# Editing a minibinder against a halobacterial HMA domain-containing protein

The target is an HMA domain-containing protein from Halobacteria.

Target sequence: MYLSHPVRRLREDPVAGEDVTLVVELGDCSAEELAETVESLGGEVEAELRFDSYRVRVAQEAVDEFCELEGLATVETDGAVGYGGDAGEDMR

Starting binder: SSIYLSQMRISLIKQRNYLIKIRNDPSNAREYLKQFRRASDEFDDALEEAEKRINSEELERLIKEFYELQAIGHPVFHAVYVQ

Every structure and binding outcome here is computed, and none has been measured.

## Step 1: Q70F+H74L

Does Q70F+H74L weaken or strengthen the binder's predicted association with the target?

It weakens it in the model. Both edits put hydrophobic side chains on the binder's third helix, facing a target loop. Q70 only grazes the target's Y83, whereas F70 rests against Y83 and G79, and L74 keeps the contact H74 makes with G79. Elsewhere, the binder's R37 and Y67 stop packing against the target's E76 and Y83, respectively. Those losses may outweigh the gain, but neither edit can be singled out. The starting design stays.

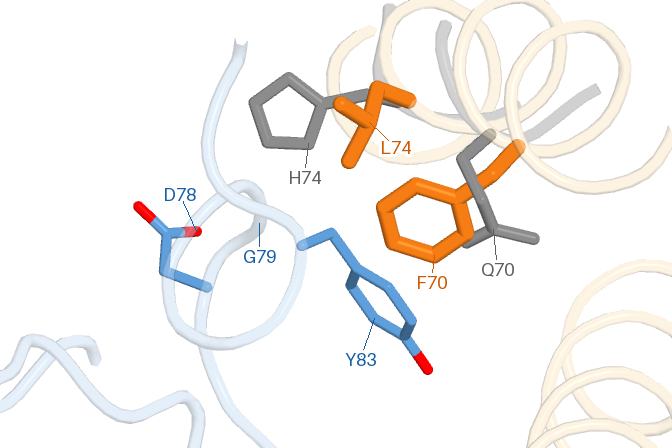
Q70F+H74L near the target's D78, G79 and Y83, with old side chains in gray, new ones in orange and target residues in blue. Here and below, any dashes link polar atoms that lie close in one sampled model; some don't hold up in repeat predictions, and the text doesn't count them.

## Step 2: D41R

Hypothetically, would D41R make this binder worse at binding the target, or better?

Much worse, by prediction. D41, on the binder's second helix, hydrogen-bonds to the target's Y2 and the backbone of H5, and lies against S4 and H5. The variant has no reliably modelled placement. A long, positive side chain plausibly fits poorly here, near the target's positive R8. D41 stays.

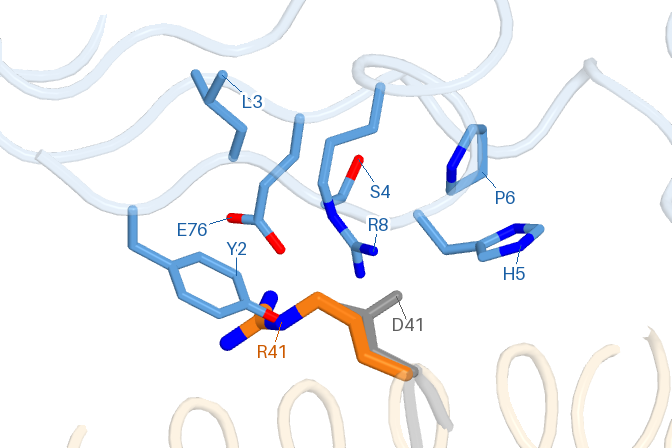
D41R laid onto the earlier pose, near the target's Y2, S4, H5 and R8.

## Step 3: F77M

How does F77M compare with the best design so far in predicted affinity?

It outperforms it. On the third helix, F77 touches the target's strand residue V23, while M77 reaches both V23 and E76. The binder shifts: its R37 stops packing against the target's E76, but meets Y2 and forms a salt bridge with E25. Its D41 trades a hydrogen bond to Y2 for packing, and its R38 leaves Y2. Flexible methionine may allow a better seating than a rigid ring does. F77M is carried forward.

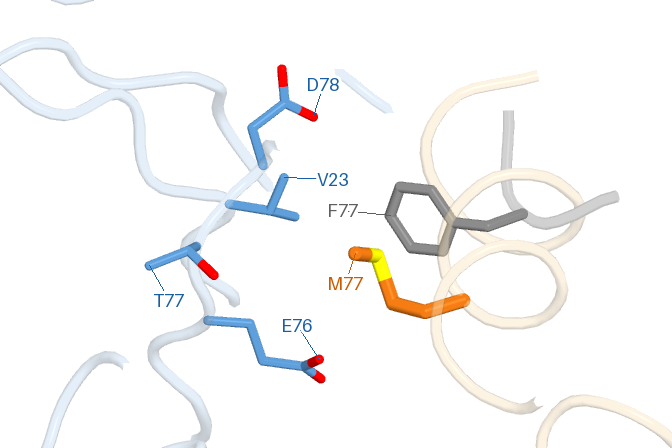
F77M beside the target's V23, E76, T77 and D78.

## Step 4: Q15M+V80I

How does Q15M+V80I bind compared with the best design so far?

It is predicted to bind more tightly. Position 15, on the first helix, makes no lasting target contact as either residue. Near the end of the third helix, I80 keeps V80's backbone hydrogen bond to the target's R50 and its packing against F51. The binder's H78 now lies against the target's D78, while its M77 leaves V23 and its R37 loses the bridge to E25. The larger isoleucine may cover F51 better, but the contacts do not establish which edit helps. Both are kept.

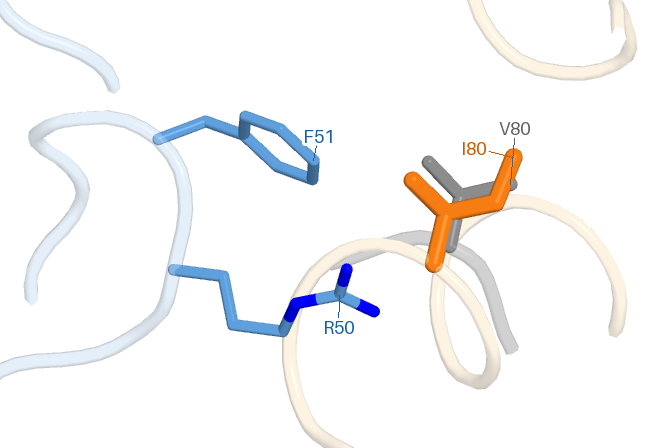
V80I beside the target's R50 and F51.

## Step 5: E51W+Y81F

What would you expect E51W+Y81F to do to binding strength, if anything?

The prediction is that it weakens binding greatly. E51, on the second helix, has no persistent target contact. Y81, on the third, hydrogen-bonds to the target's E25, packs against E25 and F51, and pairs backbone to backbone with R50. The variant cannot be placed with confidence. Losing the tyrosine hydroxyl is a plausible cause, although this pair cannot exclude harm from the bulky tryptophan. Neither edit is kept.

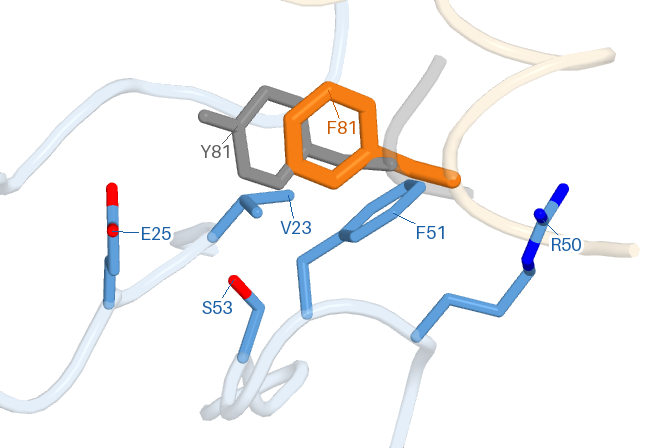
Y81F near the target's E25, R50 and F51.

## Step 6: D44S+Y67H

Can I order D44S+Y67H without worrying about losing binding?

No, binding is predicted to drop. D44, on the second helix, hydrogen-bonds to the target's H5 and forms a salt bridge with R8, whereas the neutral S44 merely rests against H5. On the third helix, Y67 lies against the target's G84, but H67 only brushes M91. The binder moves, and its D41 also loses a bridge to R8. Removing an acid opposite that arginine may be the cost, though the smaller ring at 67 could contribute. Both edits are dropped.

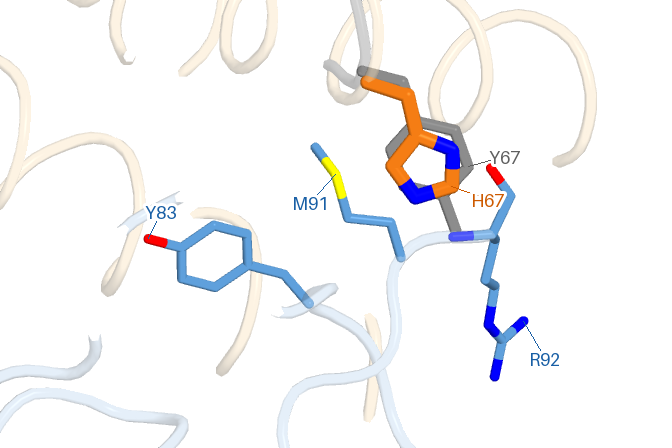
Y67H near the target's Y83, M91 and R92, with the old binder laid onto the new pose.

## Step 7: M77R

Does M77R weaken or strengthen the predicted association?

It weakens it sharply in the model. M77 packs against the target's E76, and with arginine no dependable binding arrangement emerges. An acidic neighbor might seem to invite a positive charge, but this site also borders the target's hydrophobic V23, and partly burying a charge is probably costly. M77 stays.

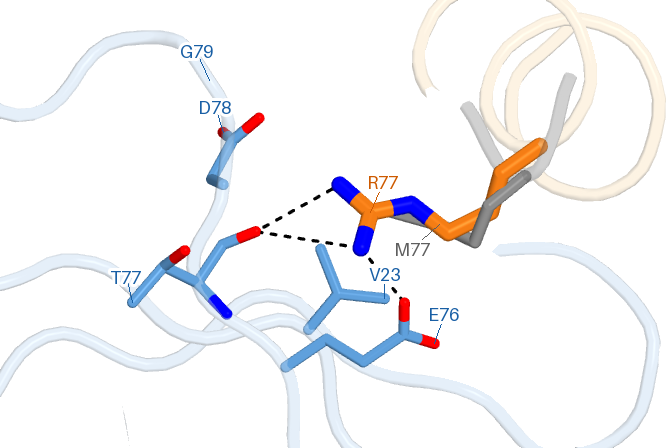
M77R near the target's V23, E76 and D78.

## Step 8: M77F

Would M77F make the binder worse at binding, or better?

Far worse, according to the prediction. The restored phenylalanine contacts the target's V23 instead of E76, and the binder's Y81 stops packing against the target's E25. The rigid ring may disturb how this end of the helix sits. This agrees with step 3, now with M15 and I80 present, and methionine is retained.

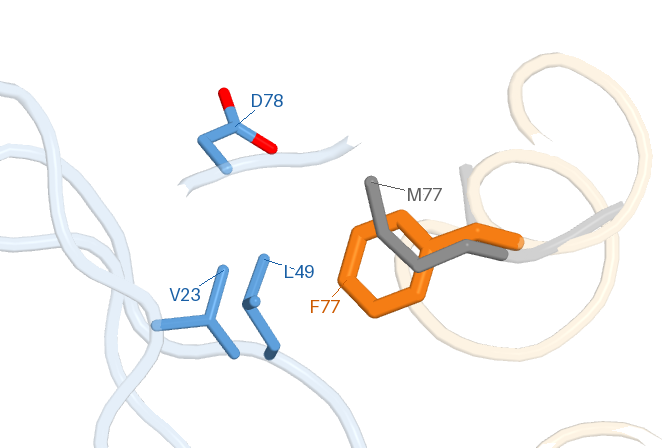
M77F near the target's V23, L49 and D78, with the old binder laid onto the new pose.

## Step 9: R37V

How does R37V compare with the best design so far in predicted affinity?

It falls far short. From the second helix, R37 lies against the target's Y2 and forms a salt bridge with E76. The short, uncharged valine hardly reaches either. The binder shifts, gaining a bridge from its K34 to the target's E25 but losing the hydrogen bond from its D44 to H5. Position 37 appears to need arginine's reach and charge, so R37 stays.

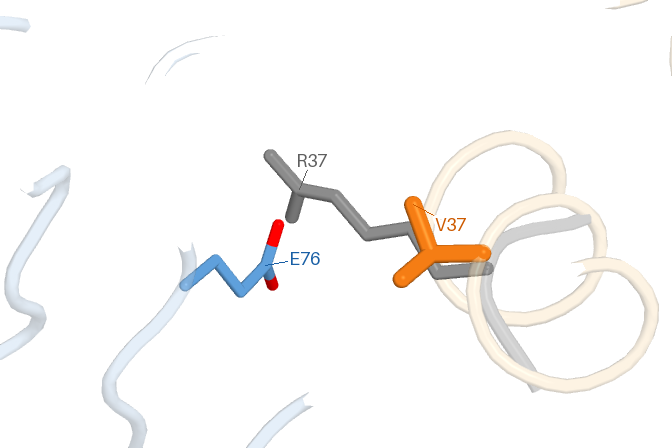
R37V beside the target's E76, with the old binder laid onto the new pose.

## Step 10: Y81F

How does Y81F alone bind compared with the best design so far?

It is predicted to bind much more weakly, and its position on the target becomes uncertain. Phenylalanine keeps the ring that lies against the target's F51 and removes only the hydroxyl, which points to the hydrogen bond with the target's E25 as important. This edit is enough to account for step 5, leaving the effect of E51W unknown. Y81 stays.

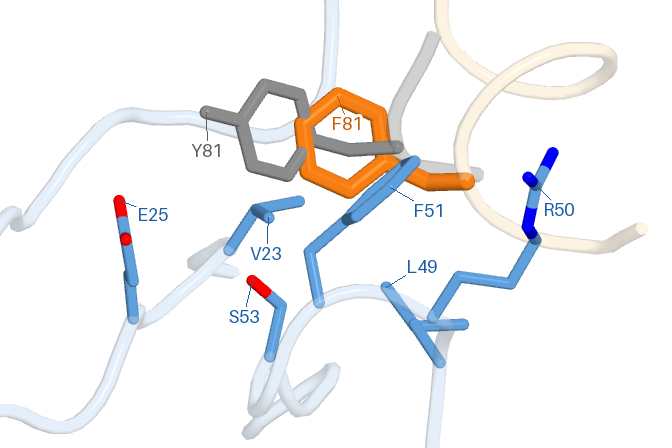
Y81F among the target's V23, E25, L49, R50, F51 and S53.

## Step 11: R30H+R37S

What would you expect R30H+R37S to do to binding strength?

The model expects a large loss. Both edits are on the second helix. H30 keeps R30's packing against the target's F51 but loses its salt bridge to E25. S37 offers the target's E76 a hydrogen bond in place of a salt bridge and no longer touches Y2, and the binder moves. Giving up charge pairing with the target's acidic strands probably hurts, though this step cannot apportion the loss. Both arginines stay.

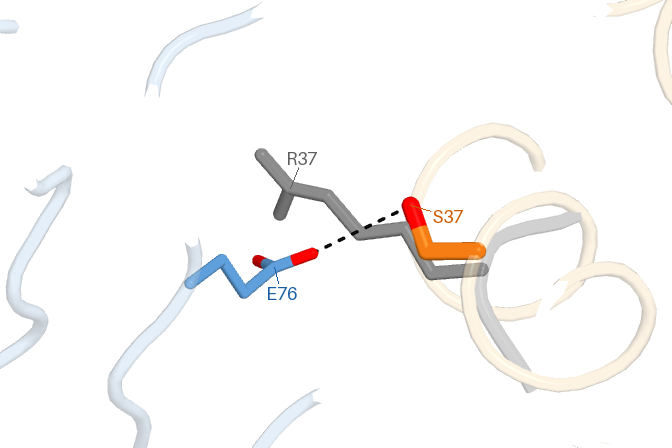
R37S beside the target's E76, with the old binder laid onto the new pose.

## Step 12: H74N

Is H74N safe to order if I want to preserve binding?

No, predicted binding drops steeply. By now the binder's H74 hydrogen-bonds to the backbone of the target's D78 and G79 and nestles against G79, A80 and Y83. Asparagine keeps only the packing with G79, and the pose changes. Histidine seems to supply both the shape and the bonding geometry this loop needs, which would also fit the loss with leucine in step 1. H74 stays.

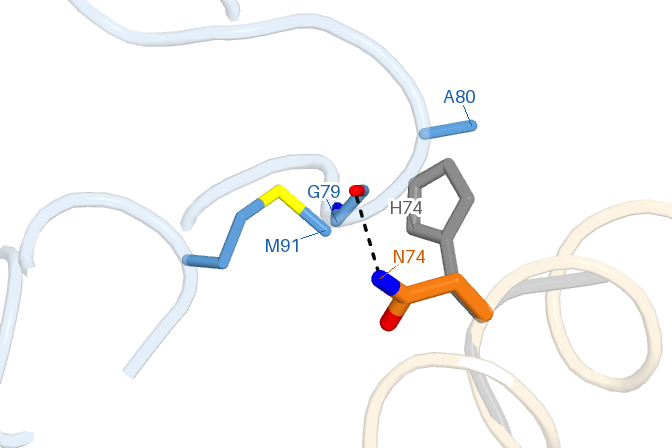
H74N near the target's G79, A80 and M91, with the old binder laid onto the new pose.

## Step 13: R37K+Y67L

Does R37K+Y67L weaken or strengthen the modelled association?

It weakens it greatly. K37 keeps the positive charge but only skims the target's E76, losing the salt bridge and the contact with Y2. L67 gives up Y67's contact with the target's G84 and finds no stable replacement. The binder also shifts. Lysine may be a poor substitute for arginine's broad, flat tip, and leucine for an aromatic ring, but their effects are not separated. Neither is kept.

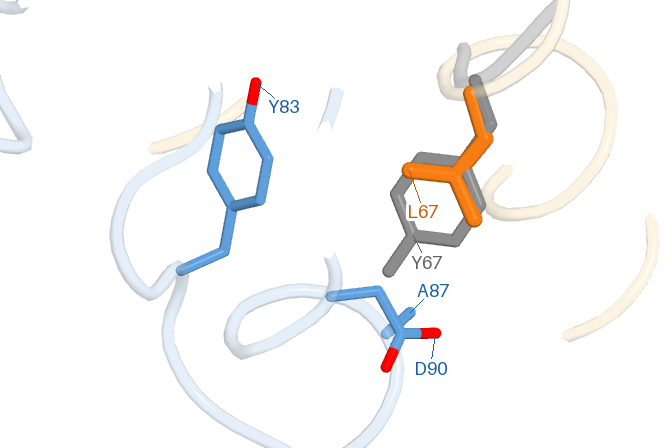
Y67L near the target's Y83, A87 and D90, with the old binder laid onto the new pose.

## Step 14: D45I

Hypothetically, would D45I make binding worse or better?

Much worse, in the prediction. D45, on the second helix, forms a salt bridge with the target's R8, while isoleucine instead leans on the target's H5. The binder's D41 stops packing against the target's Y2. A close approach of like charges, the binder's E48 and the target's E12, also disappears, but that relief and the new packing apparently cannot replace the bridge. D45 stays.

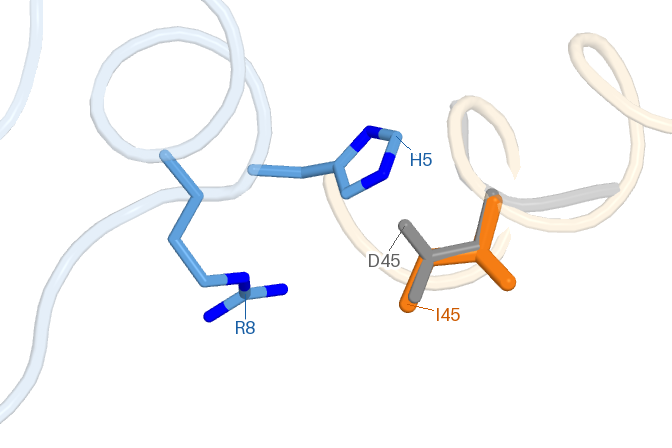
D45I beside the target's H5 and R8, with the old binder laid onto the new pose.

## Step 15: D41S+Y67F

How does D41S+Y67F compare with the best design so far in predicted affinity?

It comes out ahead. D41 packs against the target's Y2 and bridges to R8, while S41 scarcely touches either. F67, however, exchanges tyrosine's contact with the target's G84 for packing against H5, Y83, G88 and R92. Without the hydroxyl, the ring may settle more easily among these residues, although neither edit is tested alone. Both are carried forward.

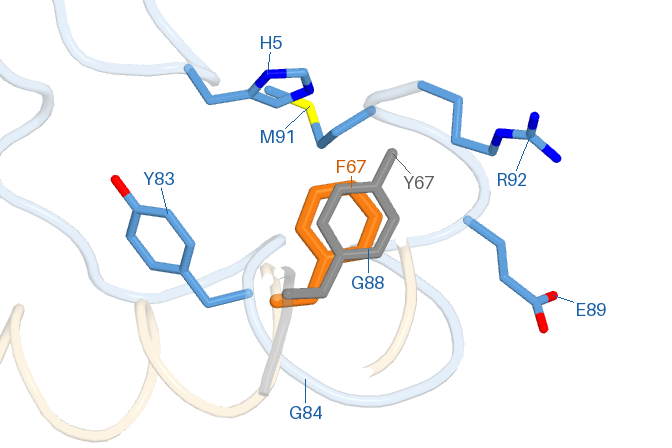
Y67F among the target's H5, Y83, G84, G88 and R92.

## Step 16: R37P+Q70N

How does R37P+Q70N bind compared with the best design so far?

It is predicted to bind far more weakly, with no trustworthy placement on the target. R37 now lies against the target's Y2 and T74 and bridges to E76, while Q70 rests against Y83. Proline removes the charge and probably distorts the second helix, and the shorter asparagine may not reach Y83. Their separate effects are unknown, and both are dropped.

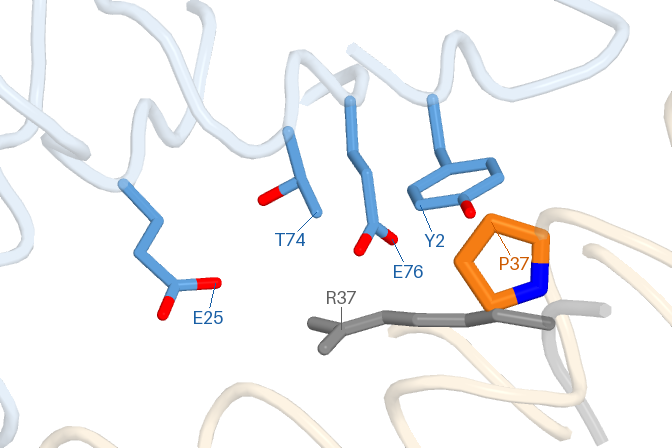
R37P near the target's Y2, E25, T74 and E76.

## The resulting design

The best design overall comes from step 15 and carries Q15M+D41S+Y67F+F77M+V80I. It is predicted to bind far better than the starting design, with a confidently modelled interface.

Final binder: SSIYLSQMRISLIKMRNYLIKIRNDPSNAREYLKQFRRASSEFDDALEEAEKRINSEELERLIKEFFELQAIGHPVMHAIYVQ

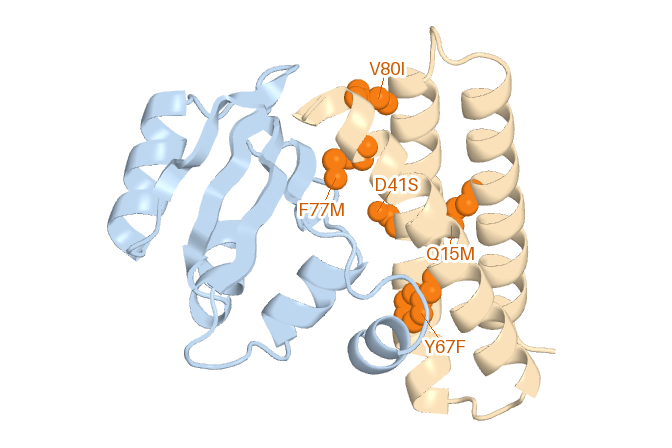
The whole final complex, with the target in pale blue, the binder in pale orange and side chains that differ from the start as orange spheres.

## What this target wants from a binder

On the binder's second helix, the predictions favor complementary charges: R37 opposite the target's E76, and D45 opposite its R8. The binder's R30, paired with E25, and D44, paired with H5 and R8, also look worth keeping, though each is changed only alongside another edit. Position 41 accommodates aspartate or, together with F67, serine.

On the third helix, they favor H74 for bonding to the backbone of the target's D78 to A80, flexible M77 against E76, and Y81 with its hydroxyl available for E25. Hydrophobic packing by F67 near the target's Y83 and by I80 against F51 is also favored, with the caveat that each arrives in a pair of edits.

The predictions argue against arginine at binder positions 41 or 77, phenylalanine at 77 or 81, asparagine at 74, and giving up R37 or D45. Added hydrophobic contact is not reliably a gain, especially where it displaces a salt bridge.